# Designing a minibinder against a Streptomyces metallo-endopeptidase

A tryptophan stands out at this binding site, on a strand that runs beside a helical surface rich in leucine and tyrosine. The target is a lysine-specific metallo-endopeptidase domain-containing protein from Streptomyces misionensis, possibly just one domain of it. Every structure and binding effect described here is computed, and none is measured.

Target sequence: MHEELPGRGRERRPPEHRALPRVLSAHGADRPQRSHAARPWRFLHRPANDDWASAQNGSGTDSVIAWNSTDTRPMSDGTPRDPCAQLYHEMAHALDMSRGTLDLHWCRGAPRIQTDEVVAVFAENAYRSYRNLPTRTAYGTESGPAKLPDSVDDC

Starting binder, 66 residues: MSDDDNFVEVEKSVDDDDDALIKLAIKFLKKLIKKIKENGTVNKEDIEQIIDMIVLLIFLMKRMRR

A model of the two together, with the target as the first chain:
Amino acid sequence: MHEELPGRGRERRPPEHRALPRVLSAHGADRPQRSHAARPWRFLHRPANDDWASAQNGSGTDSVIAWNSTDTRPMSDGTPRDPCAQLYHEMAHALDMSRGTLDLHWCRGAPRIQTDEVVAVFAENAYRSYRNLPTRTAYGTESGPAKLPDSVDDC
Amino acid sequence: MSDDDNFVEVEKSVDDDDDALIKLAIKFLKKLIKKIKENGTVNKEDIEQIIDMIVLLIFLMKRMRR
Repeated sequence: MHEELPGRGRERRPPEHRALPRVLSAHGADRPQRSHAARPWRFLHRPANDDWASAQNGSGTDSVIAWNSTDTRPMSDGTPRDPCAQLYHEMAHALDMSRGTLDLHWCRGAPRIQTDEVVAVFAENAYRSYRNLPTRTAYGTESGPAKLPDSVDDC
Repeated sequence: MSDDDNFVEVEKSVDDDDDALIKLAIKFLKKLIKKIKENGTVNKEDIEQIIDMIVLLIFLMKRMRR
């Protein structure tokens, strides 16, 4: 029995400051883009009706998943992009939103990455390993790639 | 293809967690097939995408325990 999909059942809160509202405004104000430019939002996930509270508090909510199957840009750490690996990454977010277990806190063991993204990249790496694809060692941030923690448990 | 073809709505109340991701992958597979049919041609990349989606479905069935 190996690692299941990530964390659940803990009280969550969004990152401090205005980061959460800005993310919601950017996605909620416009239709998700089909742009082929390398943008953080091209694999968009969001709760239905922008119900971020239900995504985090154990209630769960419907969600929307966007997927760009034709993006060829490498990941931020140089790892080759694989469309189905990225889809499974977004599936991890959808499951968290459905369970109300989305954790937007900064990961203690990787303080430049939100816990939900650590969870999703670990899920992605399980799929990459199954496919014998290179696994990711980092997650992209505005200031460059940040090294993943050794385990989701370090969050 | 329209921007809406790249989106799938996911209902929170699926039968169980093991089935939720399989259903989501099937929704995207159906959209991919629809886009291919609308294009009127099938190229190598389309076939590879379908095969990769099937491999993902197999992975989900093995990982999520039905």

The binder pairs its strand with the target's strand at Ser63, Ile65 and Trp67, and lays two helices against the neighbouring surface. Replacements always refer to the binder. Each variant is built on and compared with the reference, the best design so far.

## 1. S13I

With S13I, predicted affinity increases. Ser13, in the loop after the binder's strand, has no lasting contact. Ile13 rests against target Leu95 and hydrogen-bonds through its backbone to target Ser98, while the binder's Lys62 gains contact with target Tyr130. Covering a leucine with another nonpolar side chain plausibly explains the benefit. This variant becomes the reference.

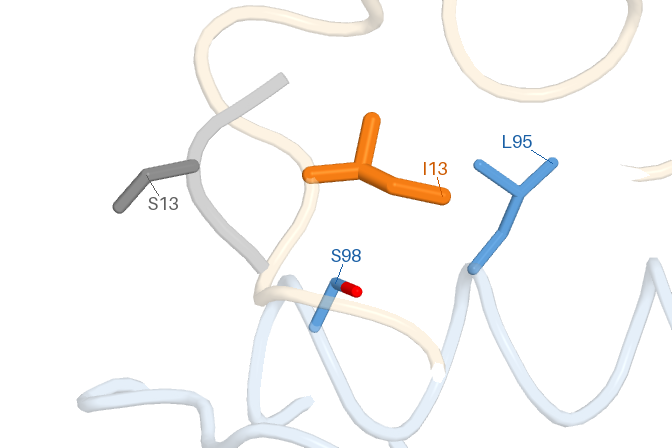
S13I beside target Leu95 and Ser98, with the old binder overlaid on the new pose, the old side chain gray, the new one orange and target residues blue. Dashes in these pictures mark polar contacts in a single prediction; the text goes by what most predictions agree on, which may be fewer bonds.

## 2. F7V/E9K/D19F

F7V/E9K/D19F outperforms the reference in silico. On the strand, Val7 keeps the contact Phe7 has with target Ala66 but gives up Val64. Lys9 only brushes target Asp62 and Ser63, though its charge suits that aspartate better than glutamate's does. Position 19, in the first helix, has no stable contact either way. The contacts do not clearly explain the gain, and all three replacements carry forward.

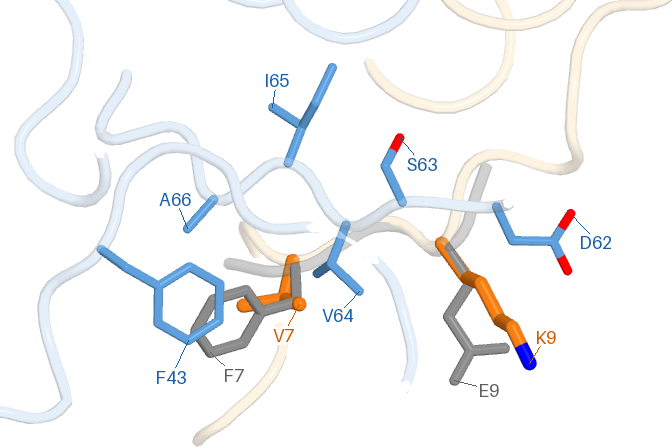
F7V and E9K beside target Phe43 and Asp62 through Ala66.

## 3. M53F/L56T

M53F/L56T is predicted to be harmful. Both positions lie in the second helix. Phe53 loses methionine's contact with target Trp67 and reaches Tyr88 and Tyr127. Thr56 leaves target Cys84, Leu87 and Tyr88, sitting instead by Tyr127, Tyr130 and Arg131. The pose shifts, pulling the binder's Ile13 and Asp17 off target Leu95. A rigid ring and a small polar residue probably fit this nonpolar patch poorly, though their effects cannot be separated. The reference stays.

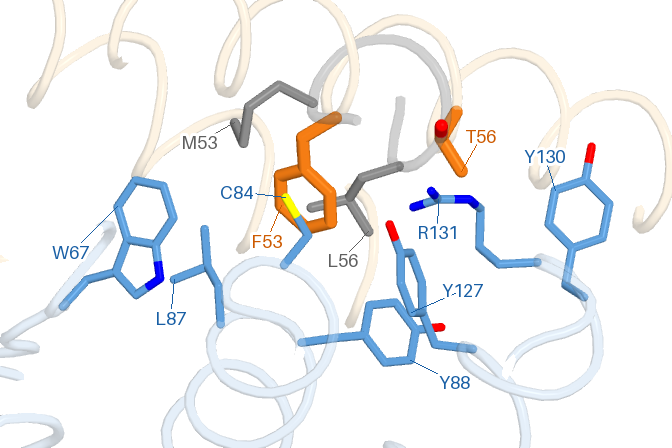
M53F and L56T among target Trp67, Cys84, Leu87, Tyr88, Tyr127, Tyr130 and Arg131.

## 4. D4G

D4G leaves predicted affinity about the same. Asp4, in the loop before the binder's strand, has no regular partner, and Gly4 merely grazes target Trp67 through Thr70. The side chain appears dispensable, but the replacement is not kept.

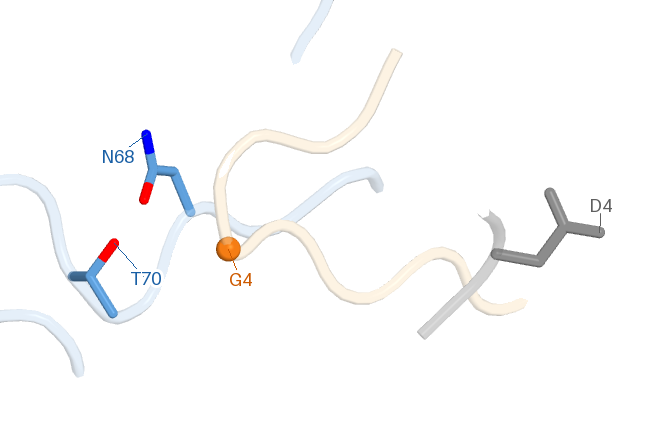
D4G near target Asn68 and Thr70, with the old binder overlaid on the new pose.

## 5. K12Q/L24W/L56I

For K12Q/L24W/L56I, predicted affinity decreases sharply. Gln12 retains most of lysine's contacts with the target loop from Ser59 to Asp62, but no longer packs against the aspartate. Trp24, in the first helix, meets target Met91 as leucine does. Ile56 keeps target Tyr127 and gains Met91, yet loses Cys84, Leu87 and Tyr88. The binder's Asp52 also loses its salt bridge to target Arg131.

This variant and variant 3 both strip the same contacts from position 56, suggesting that leucine's shape matters, although neither isolates it. The reference is unchanged.

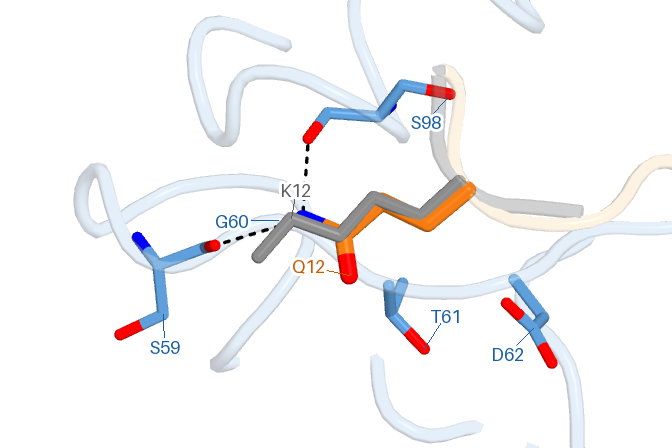
K12Q beside target Ser59, Gly60, Thr61, Asp62 and Ser98.

## 6. D5E/N6I

D5E/N6I is expected to enhance affinity. Asp5, just before the binder's strand, has no steady partner, whereas the longer Glu5 reaches target Ala66 and forms a salt bridge with Arg42. Ile6 gives up one of asparagine's hydrogen bonds but preserves backbone pairing and packing with target Trp67. Isoleucine favors strands and suits an aromatic neighbour, so either replacement could contribute. Both enter the reference.

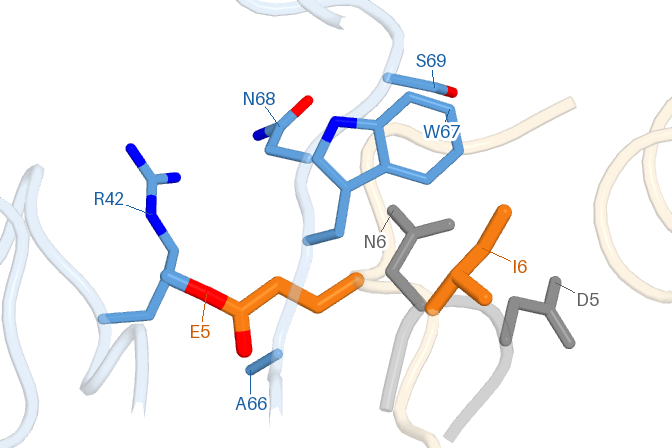
D5E and N6I near target Arg42 and Ala66 through Ser69.

## 7. L32Y/K62E

L32Y/K62E is predicted to be harmless, with no gain. In the first helix, Tyr32 leans on target Ser69, which leucine scarcely reaches. In the second, Glu62 keeps lysine's contact with target Tyr130 and adds a hydrogen bond. Meanwhile the binder's Gln49 gains target Pro83 and its Met53 loses Leu87, so the changes may offset each other. Neither replacement is kept.

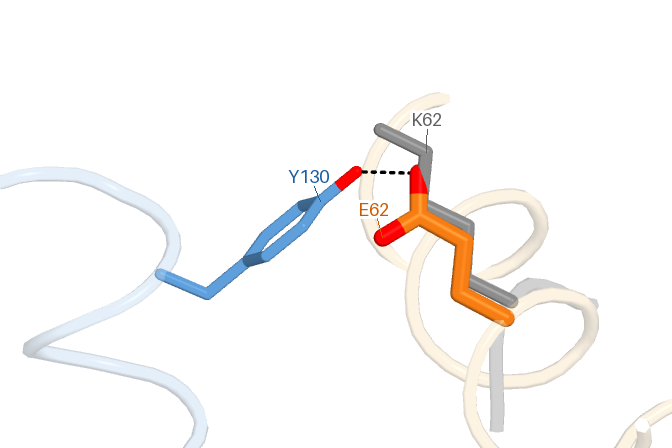
K62E beside target Tyr130.

## 8. V8L/E11K

V8L/E11K scores far below the reference in silico. Val8 pairs through its backbone with target Ile65, and Glu11, in the following loop, lightly touches target Asp62 and Ser98. The variant has no reliable predicted pose, so there are no new contacts to explain the loss. It is set aside.

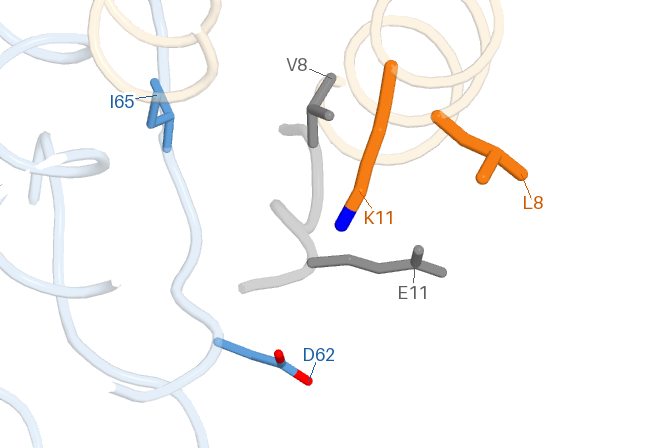
V8L and E11K near target Asp62 and Ile65, with the variant overlaid on the earlier design's pose.

## 9. E5S

Predicted affinity holds steady with E5S. Serine loses the salt bridge to target Arg42 and only skims Ala66, Trp67 and Asn68. The bridge therefore seems to contribute little, which points indirectly to Ile6, or to the removal of Asp5, as the benefit in variant 6. Glu5 remains.

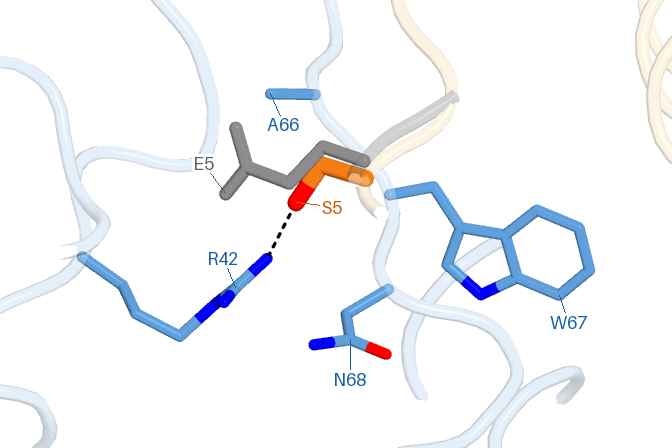
E5S near target Arg42, Ala66, Trp67 and Asn68.

## 10. A20G

A20G scores level with the reference in silico. Neither residue at this first-helix position has a stable target contact. Elsewhere, the binder's Val10 gains packing with target Ser63, and its Lys9 loses a salt bridge to target Asp62 that the current reference shows. Ala20 stays.

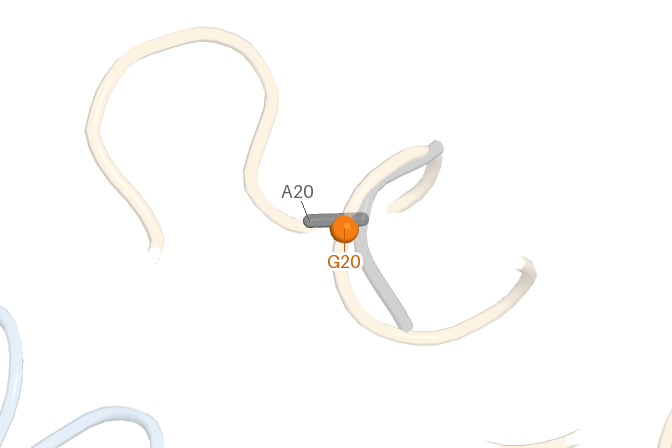
A20G, with no target residue near enough to be drawn.

## 11. K9E/D16N/A20G

K9E/D16N/A20G is expected to leave affinity essentially unchanged. Glu9 abandons the salt bridge to target Asp62 and just brushes Ser63 and Val64. Loop position 16 and helix position 20 stay clear of the target. Since reversing the charge is tolerated, Lys9 alone is unlikely to account for variant 2. The reference stands.

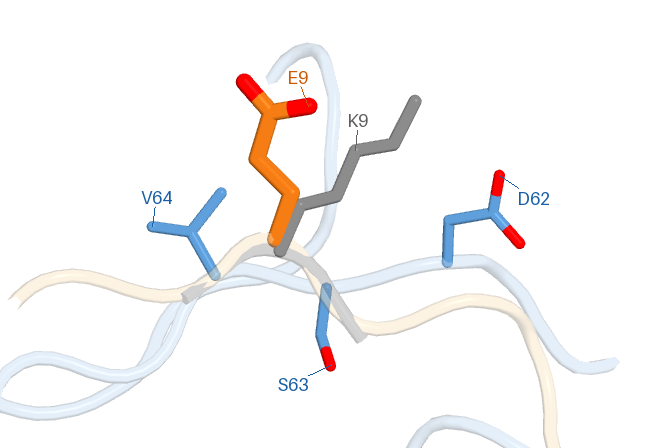
K9E beside target Asp62, Ser63 and Val64.

## 12. V8L/V55E

V8L/V55E is predicted to be neutral. Leu8 preserves backbone pairing with target Ile65, so leucine here does not by itself seem to explain variant 8. In the second helix, Glu55 trades valine's packing against target Tyr130 for a hydrogen bond and still touches Arg131. These partly polar neighbours apparently accept either chemistry. Neither replacement carries forward.

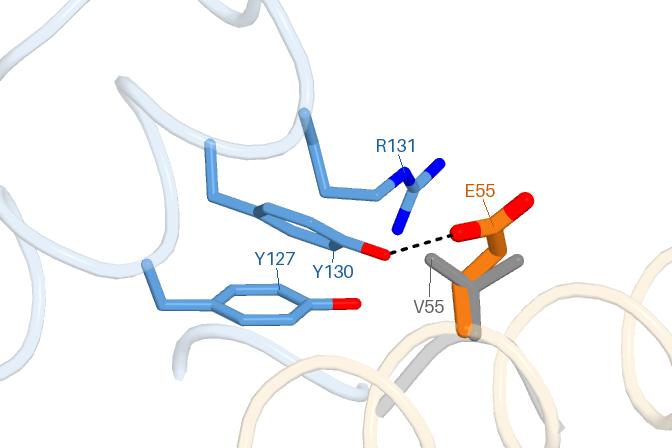
V55E beside target Tyr127, Tyr130 and Arg131.

## 13. L32Y

L32Y alone makes no appreciable difference to predicted affinity. Tyr32 again meets target Ser69, while the binder's Gln49 gains target Pro83 and its Met53 loses Leu87. Those rearrangements in variant 7 thus appear to follow the tyrosine. Leu32 is retained.

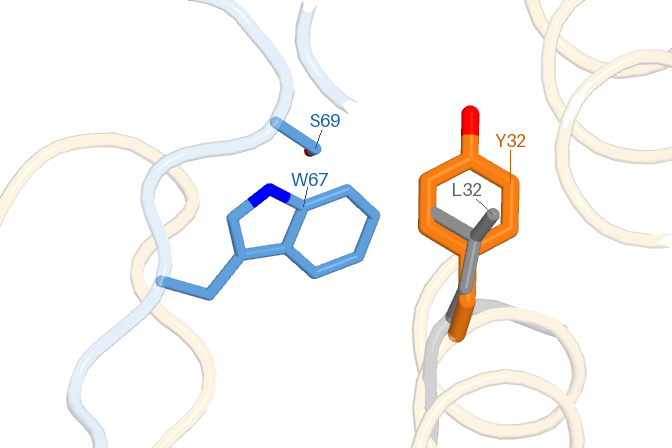
L32Y near target Trp67 and Ser69.

## 14. D4G/V8L/I58K

D4G/V8L/I58K performs much like the reference in silico. Gly4 adds backbone hydrogen bonding with target Ser69, and Leu8 stays paired with target Ile65. Lys58, in the second helix, hardly touches target Tyr130, like the isoleucine before it. The binder's Glu5 and Lys62 lose contact with target Ala66 and Tyr130, respectively. These peripheral exchanges yield no net benefit and are not kept.

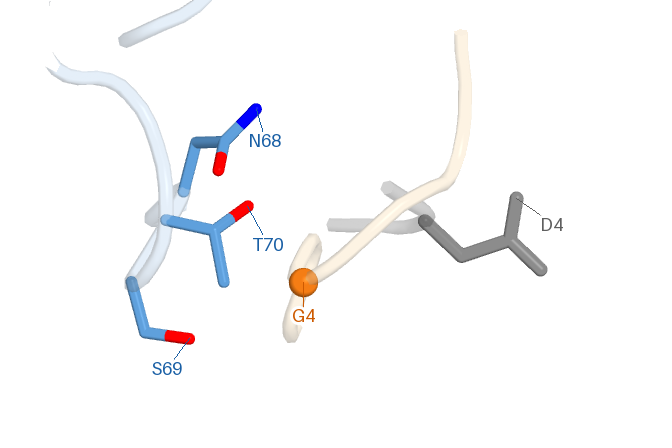
D4G near target Asn68, Ser69 and Thr70, with the old binder overlaid on the new pose.

## 15. Q49I/M53L/K62E

With Q49I/M53L/K62E, predicted affinity barely moves. Along the second helix, Ile49 packs against target Trp67 and Pro83, where glutamine only grazes Ser69 and Thr70. Leu53 keeps target Trp67 and Cys84 but loses Leu87, and Glu62 again hydrogen-bonds to target Tyr130. Unlike the phenylalanine of variant 3, Leu53 preserves the tryptophan contact, which may be why it is tolerated. The reference stays.

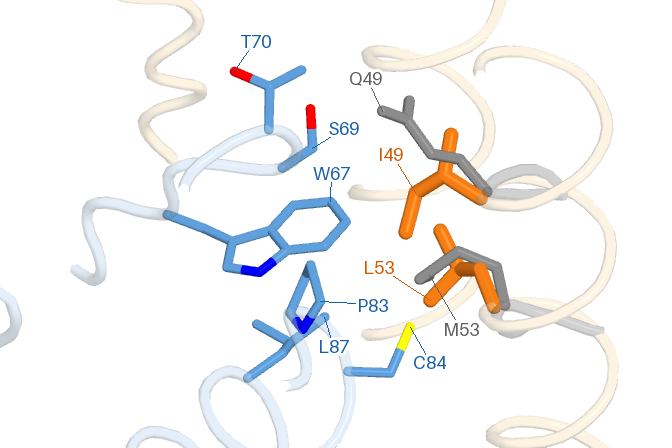
Q49I and M53L among target Trp67, Ser69, Thr70, Pro83, Cys84 and Leu87.

## 16. D4G/E11K

D4G/E11K is predicted to be harmless but no better. Gly4 again bonds with the backbone of target Ser69. Lys11 forms a salt bridge with target Asp62 while the binder's Lys9 loses its own, so one lysine simply takes over from another. The replacements are not kept.

V8L and E11K are each tolerated in other company. The loss in variant 8 may therefore reflect their combination, or an uncertain prediction.

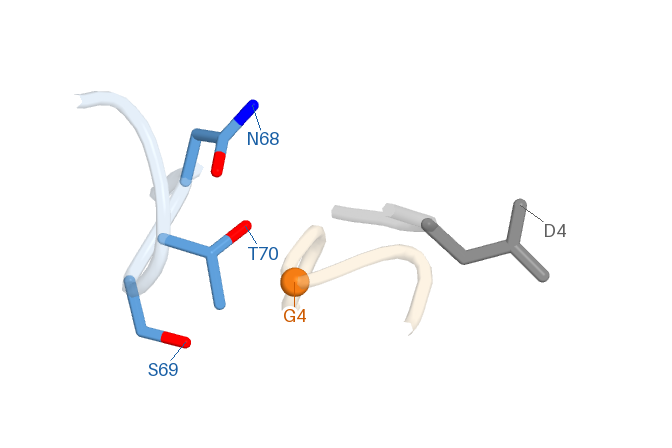
D4G beside target Asn68, Ser69 and Thr70, with the old binder overlaid on the new pose.

## What the target wants from a binder

The best design is variant 6, carrying D5E/N6I/F7V/E9K/S13I/D19F. It scores far above the start in silico, with a confidently predicted interface.

Final sequence: MSDDEIVVKVEKIVDDDDFALIKLAIKFLKKLIKKIKENGTVNKEDIEQIIDMIVLLIFLMKRMRR

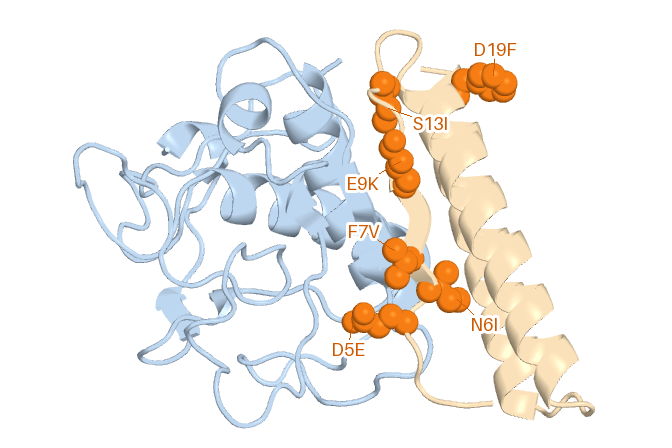
The final complex, with the target pale blue, the binder pale orange and side chains that differ from the start shown as orange spheres.

The predictions favor a strand whose positions 6, 8 and 10 pair with the backbones of target Trp67, Ile65 and Ser63, probably with a nonpolar side chain at 6. In the next loop, Lys12 lies along target Ser59 to Asp62. Isoleucine at 13, against target Leu95, is the only replacement predicted to be helpful on its own.

The helices supply a nonpolar face. Binder Leu21 and Leu24 cover target Met91, and Phe28 meets target Ile65, Trp67 and Leu87. Binder Phe59 and Leu60 share target Tyr88. Of these, only Leu24 is ever varied, and never alone. Position 53 accepts methionine or leucine against target Trp67 and Cys84, while 56 appears best left as leucine.

Extra polar contacts from binder positions 4, 5, 9, 11, 55 and 62 bring no clear predicted gain. The predictions argue against combining bulkier residues at 24 or 53 with threonine or isoleucine at 56, and they counsel caution with V8L and E11K together.